# Mutating a minibinder against a DUF1828 domain-containing protein

The target is a DUF1828 domain-containing protein from unclassified Roseateles.

Target sequence: MEPGDFEQQLFAMFYREVNVVERRGQFAVSLPFEGRDGDCPVIHVARENEGWRLSDSANTLMRLSYENDLTELLSGSCGEHFQRVLRECGVSDHDGELVVAVGVNDLVRGLFRLGRCICRLEDLGLRSRGRDFALSSTPSA

Starting binder: MSEEEIKERVQSTVDRFINGEISEDEFERELEEVANEASPEQDTPVLAIIASGLFVYYRYIRRQ

Computed backbone of the complex, before any changes:
Amino acid sequence: MEPGDFEQQLFAMFYREVNVVERRGQFAVSLPFEGRDGDCPVIHVARENEGWRLSDSANTLMRLSYENDLTELLSGSCGEHFQRVLRECGVSDHDGELVVAVGVNDLVRGLFRLGRCICRLEDLGLRSRGRDFALSSTPSA
Amino acid sequence: MSEEEIKERVQSTVDRFINGEISEDEFERELEEVANEASPEQDTPVLAIIASGLFVYYRYIRRQ
């Protein structure tokens, strides 16, 4: 398979598998990644004031809790990595709800930040159970 | 801009990023430009297409 063919196949796959449901200006964007429980993660997108609010509706941490001990996952070096992922992606944790708020012309930035955060956190759960946590999450002081 | 045109622009941006022709910052800016040029009635197809491009990007990056 040619390298360019690989990217084209991935894009076509994700485009056909991404689902967007719109209700009164609010959107639910289903991501084409199957989680551990067989459900796809969802990003909720709403126009808010003169910008956009993007949220996972607290689904990411809830899904991780089904097959992980969140106390262990969110403590020690894993917990430091969790916090670093949030900071690097620019995502806020509102009592388990992962939120990004951006200006009207920054929709893609918001999607990028939240989607990247969800994917990195989902991978953190998978790697933890696979016993192959690839990143040292302990920062050098 | 038609849905097909949006899709073609996003596909091109993804291909150029993966081939090393544009930086991560330029990738985000190009996708943002596509989203901002779409009309409000295109929000649903724009979200689907942009999200698809972002997940190709995420899949590629995570393999590195």

Every structure and outcome here is a computed prediction, not an experimental measurement.

## D15E+E24Q+A35K

How does the D15E+E24Q+A35K candidate bind compared with the starting design, our first template? It is predicted to bind more weakly, so the template stays. Binder Gln24 still rests against target Phe112 but lacks the charge for Glu24's salt bridge to target Arg116. Binder Lys35 reaches target Leu107, while binder Glu15 finds no steady partner. The lost bridge may matter, but the mutations are not tested separately.

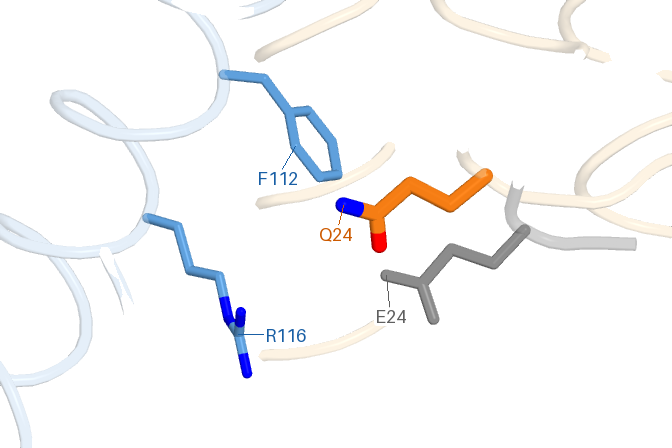
E24Q beside target Phe112 and Arg116, with the old side chain gray, the new one orange and target residues blue. These views use one predicted model apiece and draw its polar contacts as dashes; a bond that most other predictions lack is treated as absent in the text.

## N19R+I49L+F55Y

What does N19R+I49L+F55Y do to binding? It enhances predicted binding, and this candidate becomes the template. Binder Leu49 adds target Phe11 to the existing contact with Tyr15. Binder Tyr55 keeps target Pro32 and Phe33, trades Leu31 for Phe14, and hydrogen-bonds to the Pro32 backbone, which phenylalanine's side chain cannot do. Binder Arg19 only grazes target Glu7. Better packing and the new bond plausibly share the credit.

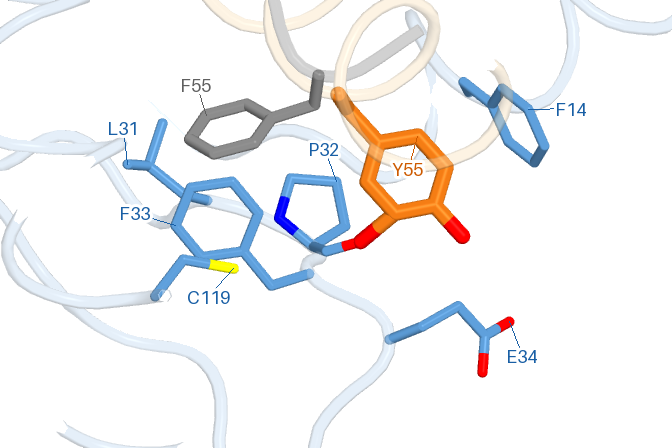
F55Y among target Phe14, Leu31, Pro32 and Phe33.

## Q11F+E28M+A48V

Does Q11F+E28M+A48V impair binding? Yes, severely in the prediction, and no reliable complex emerges. In the template we keep, binder Gln11 lies on target Phe11, binder Glu28 on target Arg109 and Phe112, and binder Ala48 on target Tyr15. Without a trustworthy structure, we cannot tell whether added bulk or lost charge is responsible.

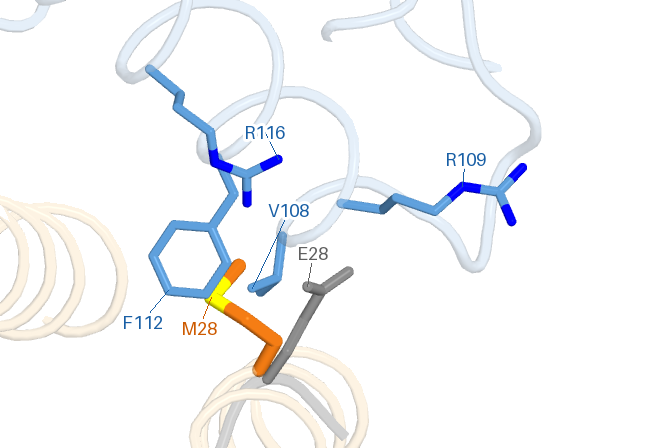
E28M overlaid on the template's pose, near target Arg109, Phe112 and Arg116.

## L31F+A48T+Y55H

Is binding better after L31F+A48T+Y55H, or not? It is predicted to be far worse, so the template stands. Binder Phe31 keeps target Val108, and binder Thr48 adds target Val18. The shorter His55 of the binder, however, loses target Phe33 and the hydrogen bond to Pro32. That is a reasonable suspect, though contacts also shift elsewhere.

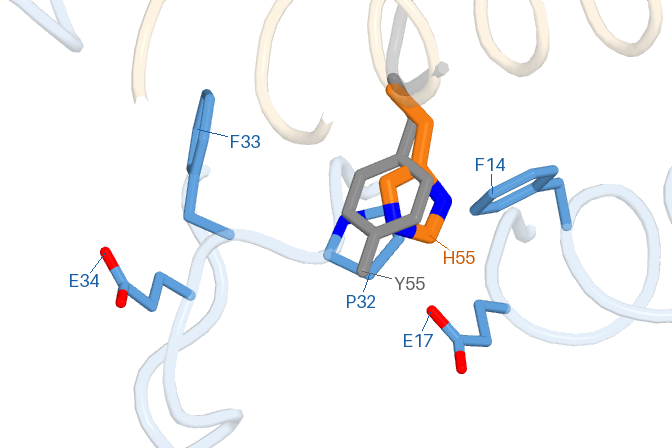
Y55H near target Phe14, Pro32 and Phe33.

## V14W

What is the likely effect of V14W? A loss in predicted binding, and we keep the valine. Binder Trp14 touches target Glu7 as well as Phe11, but the binder's Glu3 loses its hydrogen bond to target Tyr15, and its Leu47 leaves target Val20. Other contacts form, so the large ring seems to shift the fit without improving it.

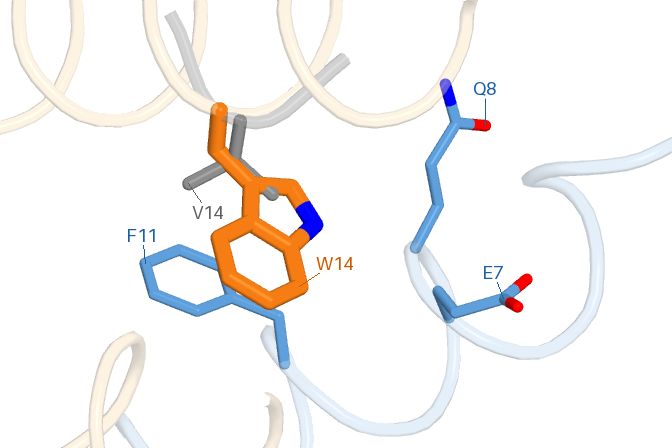
V14W beside target Glu7, Gln8 and Phe11.

## E3M+E32F+Y55L

Suppose we swap in E3M+E32F+Y55L: is that an upgrade? No, it is a steep predicted downgrade with no dependable pose, and we discard it. Each mutation removes a hydrogen-bonding side chain from the binder. Glu3 bonds to target Tyr15, Tyr55 to the target's Pro32 backbone, and Glu32 to its backbone at Leu107, Val108 and Arg109. Any of these losses could contribute.

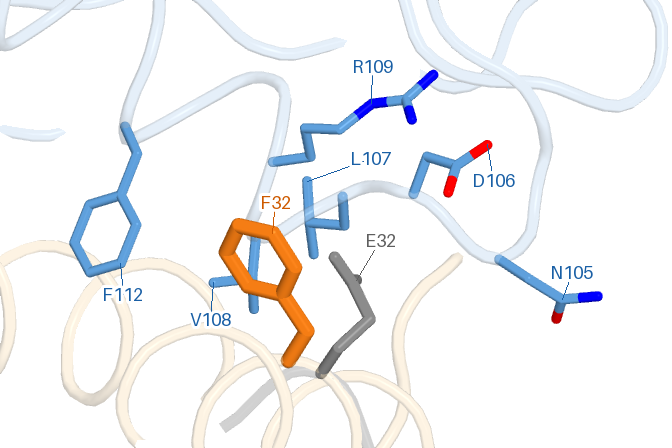
E32F overlaid on the template's pose, facing target Asn105 through Arg109.

## E3I+E28A+L47W

How does the E3I+E28A+L47W candidate compare with the template? It is predicted to bind far more weakly, with no credible placement, and is dropped. Binder Leu47 sits among target Val20, Phe27, Val29, Val45 and Leu107, a hydrophobic pocket that tryptophan may overfill. The binder also gives up Glu3 and Glu28, so the cause remains open.

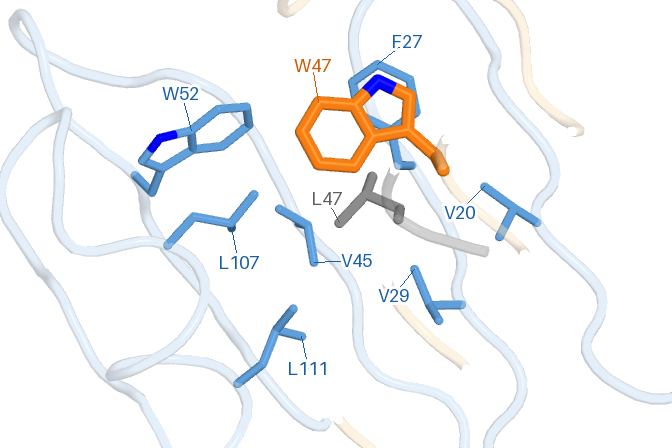
L47W overlaid on the template's pose, among target Val20, Phe27, Val29, Val45 and Leu107.

## D43E

What does D43E do to binding? It impairs predicted binding, so aspartate stays. Binder Glu43, just like Asp43, lies against target Phe27 and forms a salt bridge with target Arg47. These contacts do not explain the decline, although a longer, more flexible side chain may cost more to hold in place.

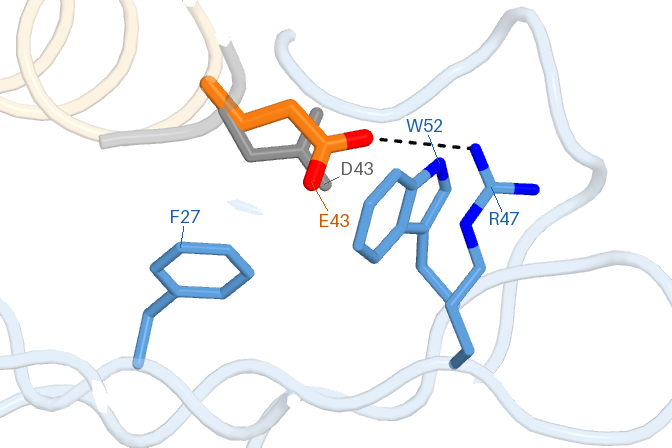
D43E beside target Phe27, Arg47 and Trp52.

## G53R

Does G53R impair binding? Yes, predicted binding falls sharply, no convincing complex forms, and the template is retained. Binder Gly53 just brushes target Phe11. Having few contacts need not mean having spare room: glycine probably lets this helix approach a hydrophobic surface where a long, charged arginine cannot fit.

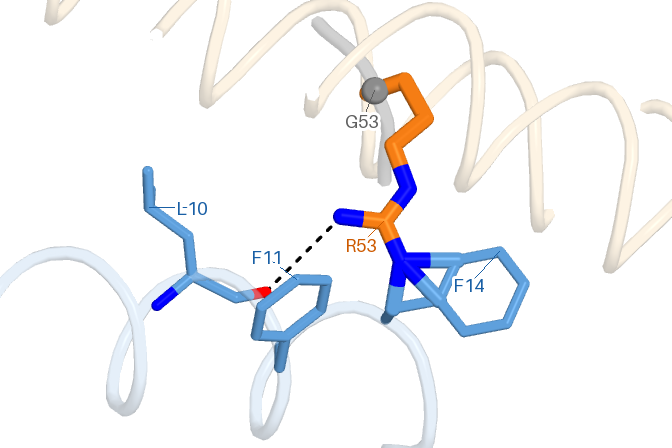
G53R near target Leu10, Phe11 and Phe14.

## S52T

Is binding better after S52T, or not? Better, the prediction says, and this is our new template. Binder Ser52 touches target Phe11 and Tyr15, and Thr52 also reaches Phe14. Its extra methyl group likely fills space among these rings. Elsewhere, binder Glu28 gains a salt bridge to target Arg116 and binder Leu31 meets target Phe112, while binder Glu3 loses its bond to target Tyr15.

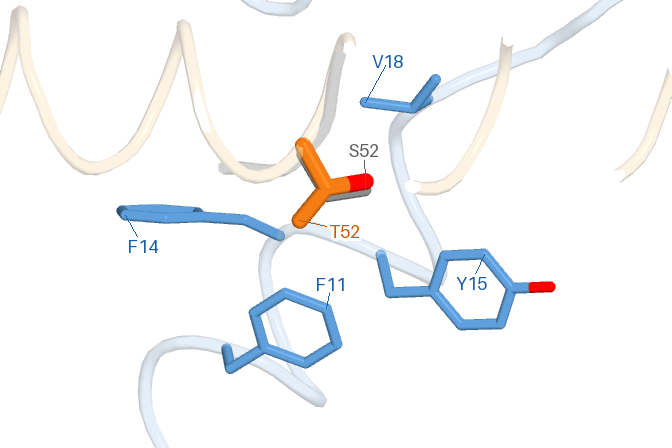
S52T among target Phe11, Phe14, Tyr15 and Val18.

## E32I

What should we expect from E32I? A large predicted loss with no reliable pose, so the template is unchanged. Binder Glu32 hydrogen-bonds to the backbone of target Leu107, Val108 and Arg109, at the start of a helix. Backbone NH groups are exposed at such places and need acceptors. Isoleucine offers none, which probably explains the loss.

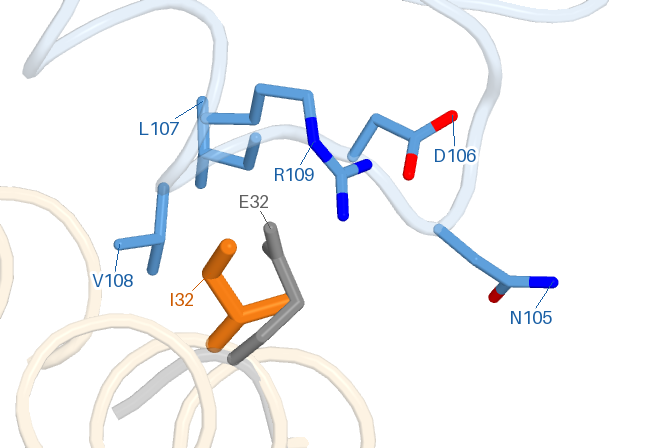
E32I overlaid on the template's pose, facing target Asn105 through Arg109.

## Q11Y+Y55W+V56K

Would Q11Y+Y55W+V56K be an upgrade? No, it is a major predicted downgrade without a credible complex, and we set it aside. Binder Gln11, on target Phe11, becomes bulkier, and binder Tyr55 loses the hydroxyl suited to the target's Pro32 backbone. Lysine also puts a charge where binder Val56 meets target Phe14. We cannot separate these effects.

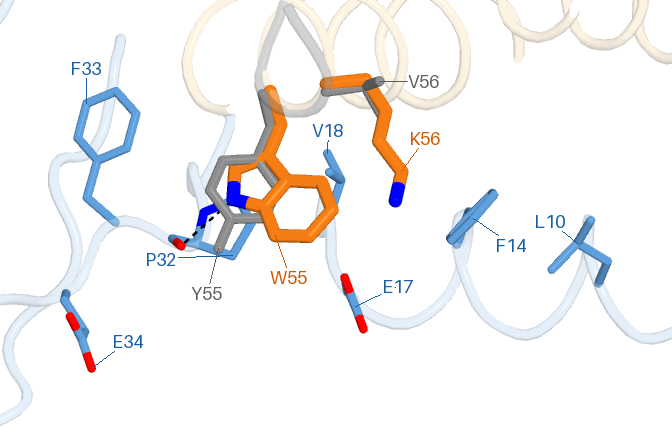
Y55W and V56K near target Phe14, Pro32 and Phe33.

## E32Q

How does the E32Q candidate bind relative to the template? More weakly, according to the prediction, so Glu32 stays. Binder Gln32 preserves the backbone bonds to target Leu107, Val108 and Arg109, adds a bond to Asn105, and removes a like charge beside Asp106. The contacts therefore do not explain the loss. Perhaps a neutral amide suits the helix's partially positive end somewhat less well.

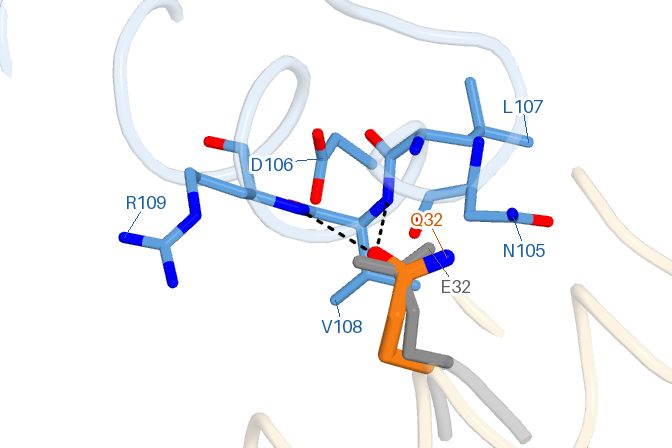
E32Q facing target Asn105 through Arg109.

## A48K

What does A48K do to binding? It leaves predicted binding about the same and is not adopted. Binder Ala48 only skims target Tyr15, Val18 and Val20, whereas Lys48 lies against them. Meanwhile, binder Glu28 loses its bridge to target Arg116 and binder Ile50 leaves target Leu111, so gains and losses may cancel.

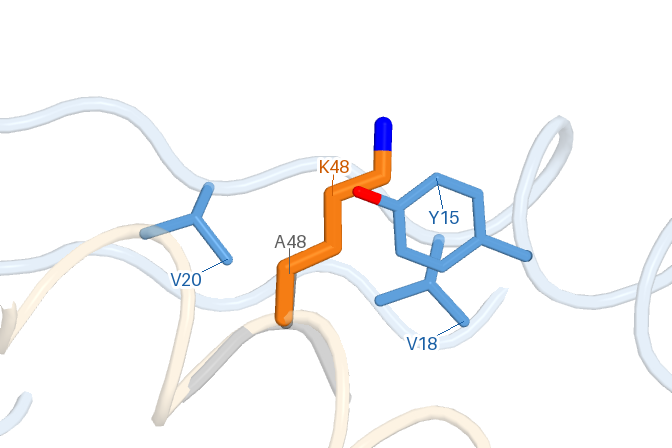
A48K beside target Tyr15, Val18 and Val20.

## E28D+E32V+L47F

Does E28D+E32V+L47F impair binding? Yes, heavily in the prediction, leaving no trustworthy pose, and the template holds. Binder Val32 cannot hydrogen-bond through its side chain, echoing the isoleucine result. The binder's shorter Asp28 might also miss target Arg116, and its Phe47 might crowd the pocket around target Val20, but neither is tested alone.

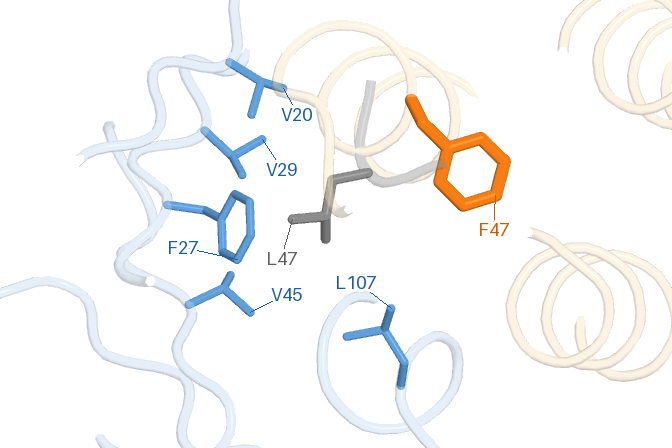
L47F overlaid on the template's pose, among target Val20, Phe27, Val29, Val45 and Leu107.

## E32N+Y55F+Y60I

Is binding better after E32N+Y55F+Y60I, or not? It is predicted to be much worse, and we keep the template. Binder Asn32 still bonds to the backbone of target Leu107 and Val108 but loses Arg109, Asn105 and Asp106. Binder Phe55 gives up the bond to target Pro32 and trades Phe33 for Leu31. Binder Ile60 loses a marginal contact with target Leu10. Weakening both polar anchors together is a plausible cause.

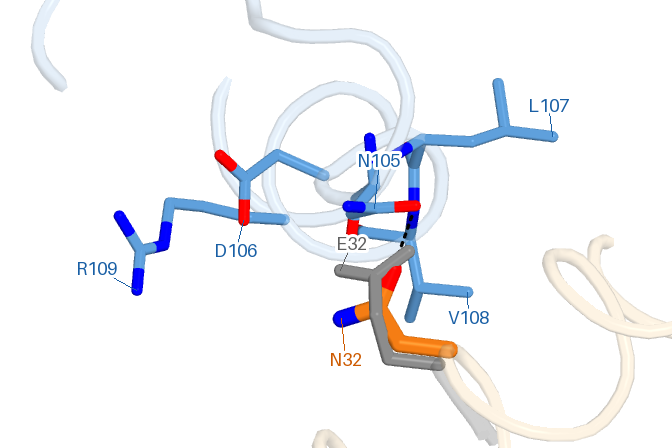
E32N facing target Asn105 through Arg109.

## I50N+Y55R+Y58F

What is the likely effect of I50N+Y55R+Y58F? A large drop in predicted binding, with no dependable complex, so it is rejected. Polar asparagine replaces binder Ile50 against target Val108 and Leu111, and charged arginine replaces the binder's Tyr55 ring. Both seem poor matches for hydrophobic surfaces. The change to binder Tyr58, on target Phe33 and Cys119, is chemically milder, but its share is unknown.

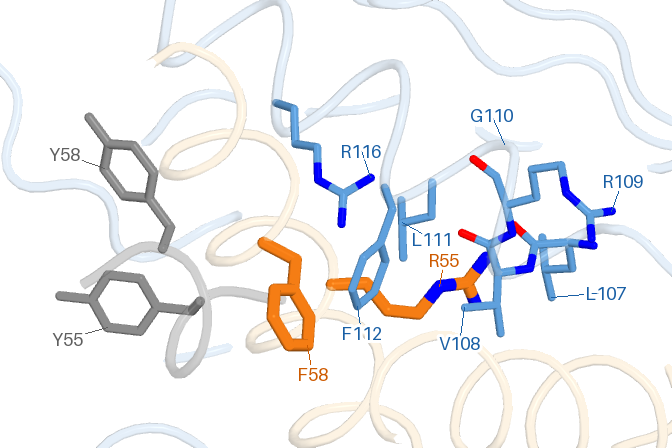
Y55R and Y58F overlaid on the template's pose, with target Leu107 through Phe112 and Arg116 drawn.

## D15T+E32Q+Y58I

Suppose we swap in D15T+E32Q+Y58I: is that an upgrade? Yes, a predicted upgrade, and it becomes the template. Binder Thr15 keeps contact with target Glu7 while removing a nearby negative charge, which may help binder Arg19 form its new salt bridge there. Binder Ile58 retains target Phe33 and Cys119. Binder Gln32 bonds to the backbone of target Asn105, Val108 and Arg109. Since E32Q alone fares worse, the gain presumably comes from the other mutations or from the combination.

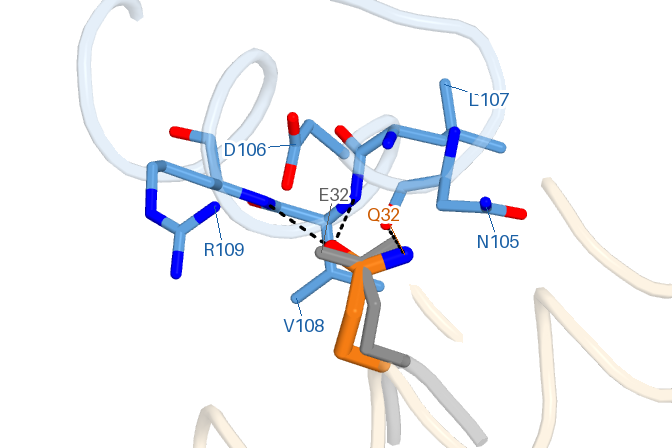
E32Q facing target Asn105 through Arg109.

## The resulting design

The best design carries D15T+N19R+E32Q+I49L+S52T+F55Y+Y58I. It is predicted to bind far better than the start, with a confidently modelled interface.

Final binder: MSEEEIKERVQSTVTRFIRGEISEDEFERELQEVANEASPEQDTPVLALIATGLYVYIRYIRRQ

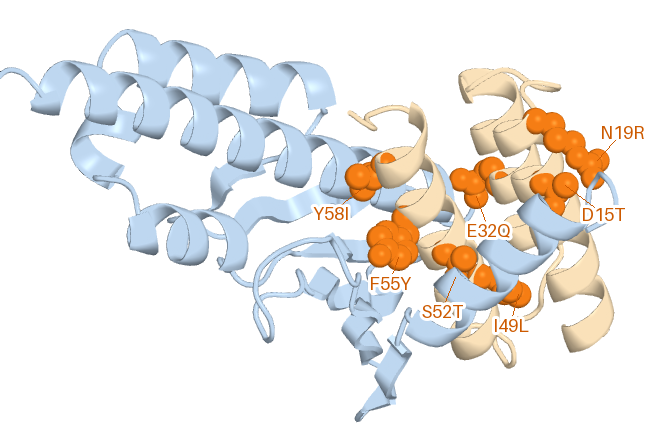
The final complex, with the target pale blue, the binder pale orange and side chains that differ from the start as orange spheres.

## What does this target want from a binder?

The predictions favor close, modestly sized packing from the binder's third helix. Leu49, Thr52 and Val56 cover the target's aromatic patch of Phe11, Phe14 and Tyr15, with glycine retained at binder position 53. Binder Leu47 occupies the pocket around target Val20, while the binder's Ile50 and Leu54 meet target Leu111 and its Ile58 meets target Phe33.

They also favor polar anchors to the target's backbone: glutamate at binder position 32, or glutamine in the right combination, and tyrosine at 55. Around the edge, salt bridges pair binder Arg19, Glu28, Asp43, Arg59 and Arg62 with target Glu7, Arg116, Arg47, Glu34 and Asp123, respectively.

The predictions most clearly disfavor a hydrophobic side chain at binder position 32 and arginine at 53, followed by tryptophan at 14 and glutamate at 43. Aromatic rings at 11 or 47 and replacements for Tyr55 also fare badly, though only alongside other mutations. Throughout, added contacts alone do not ensure better predicted binding.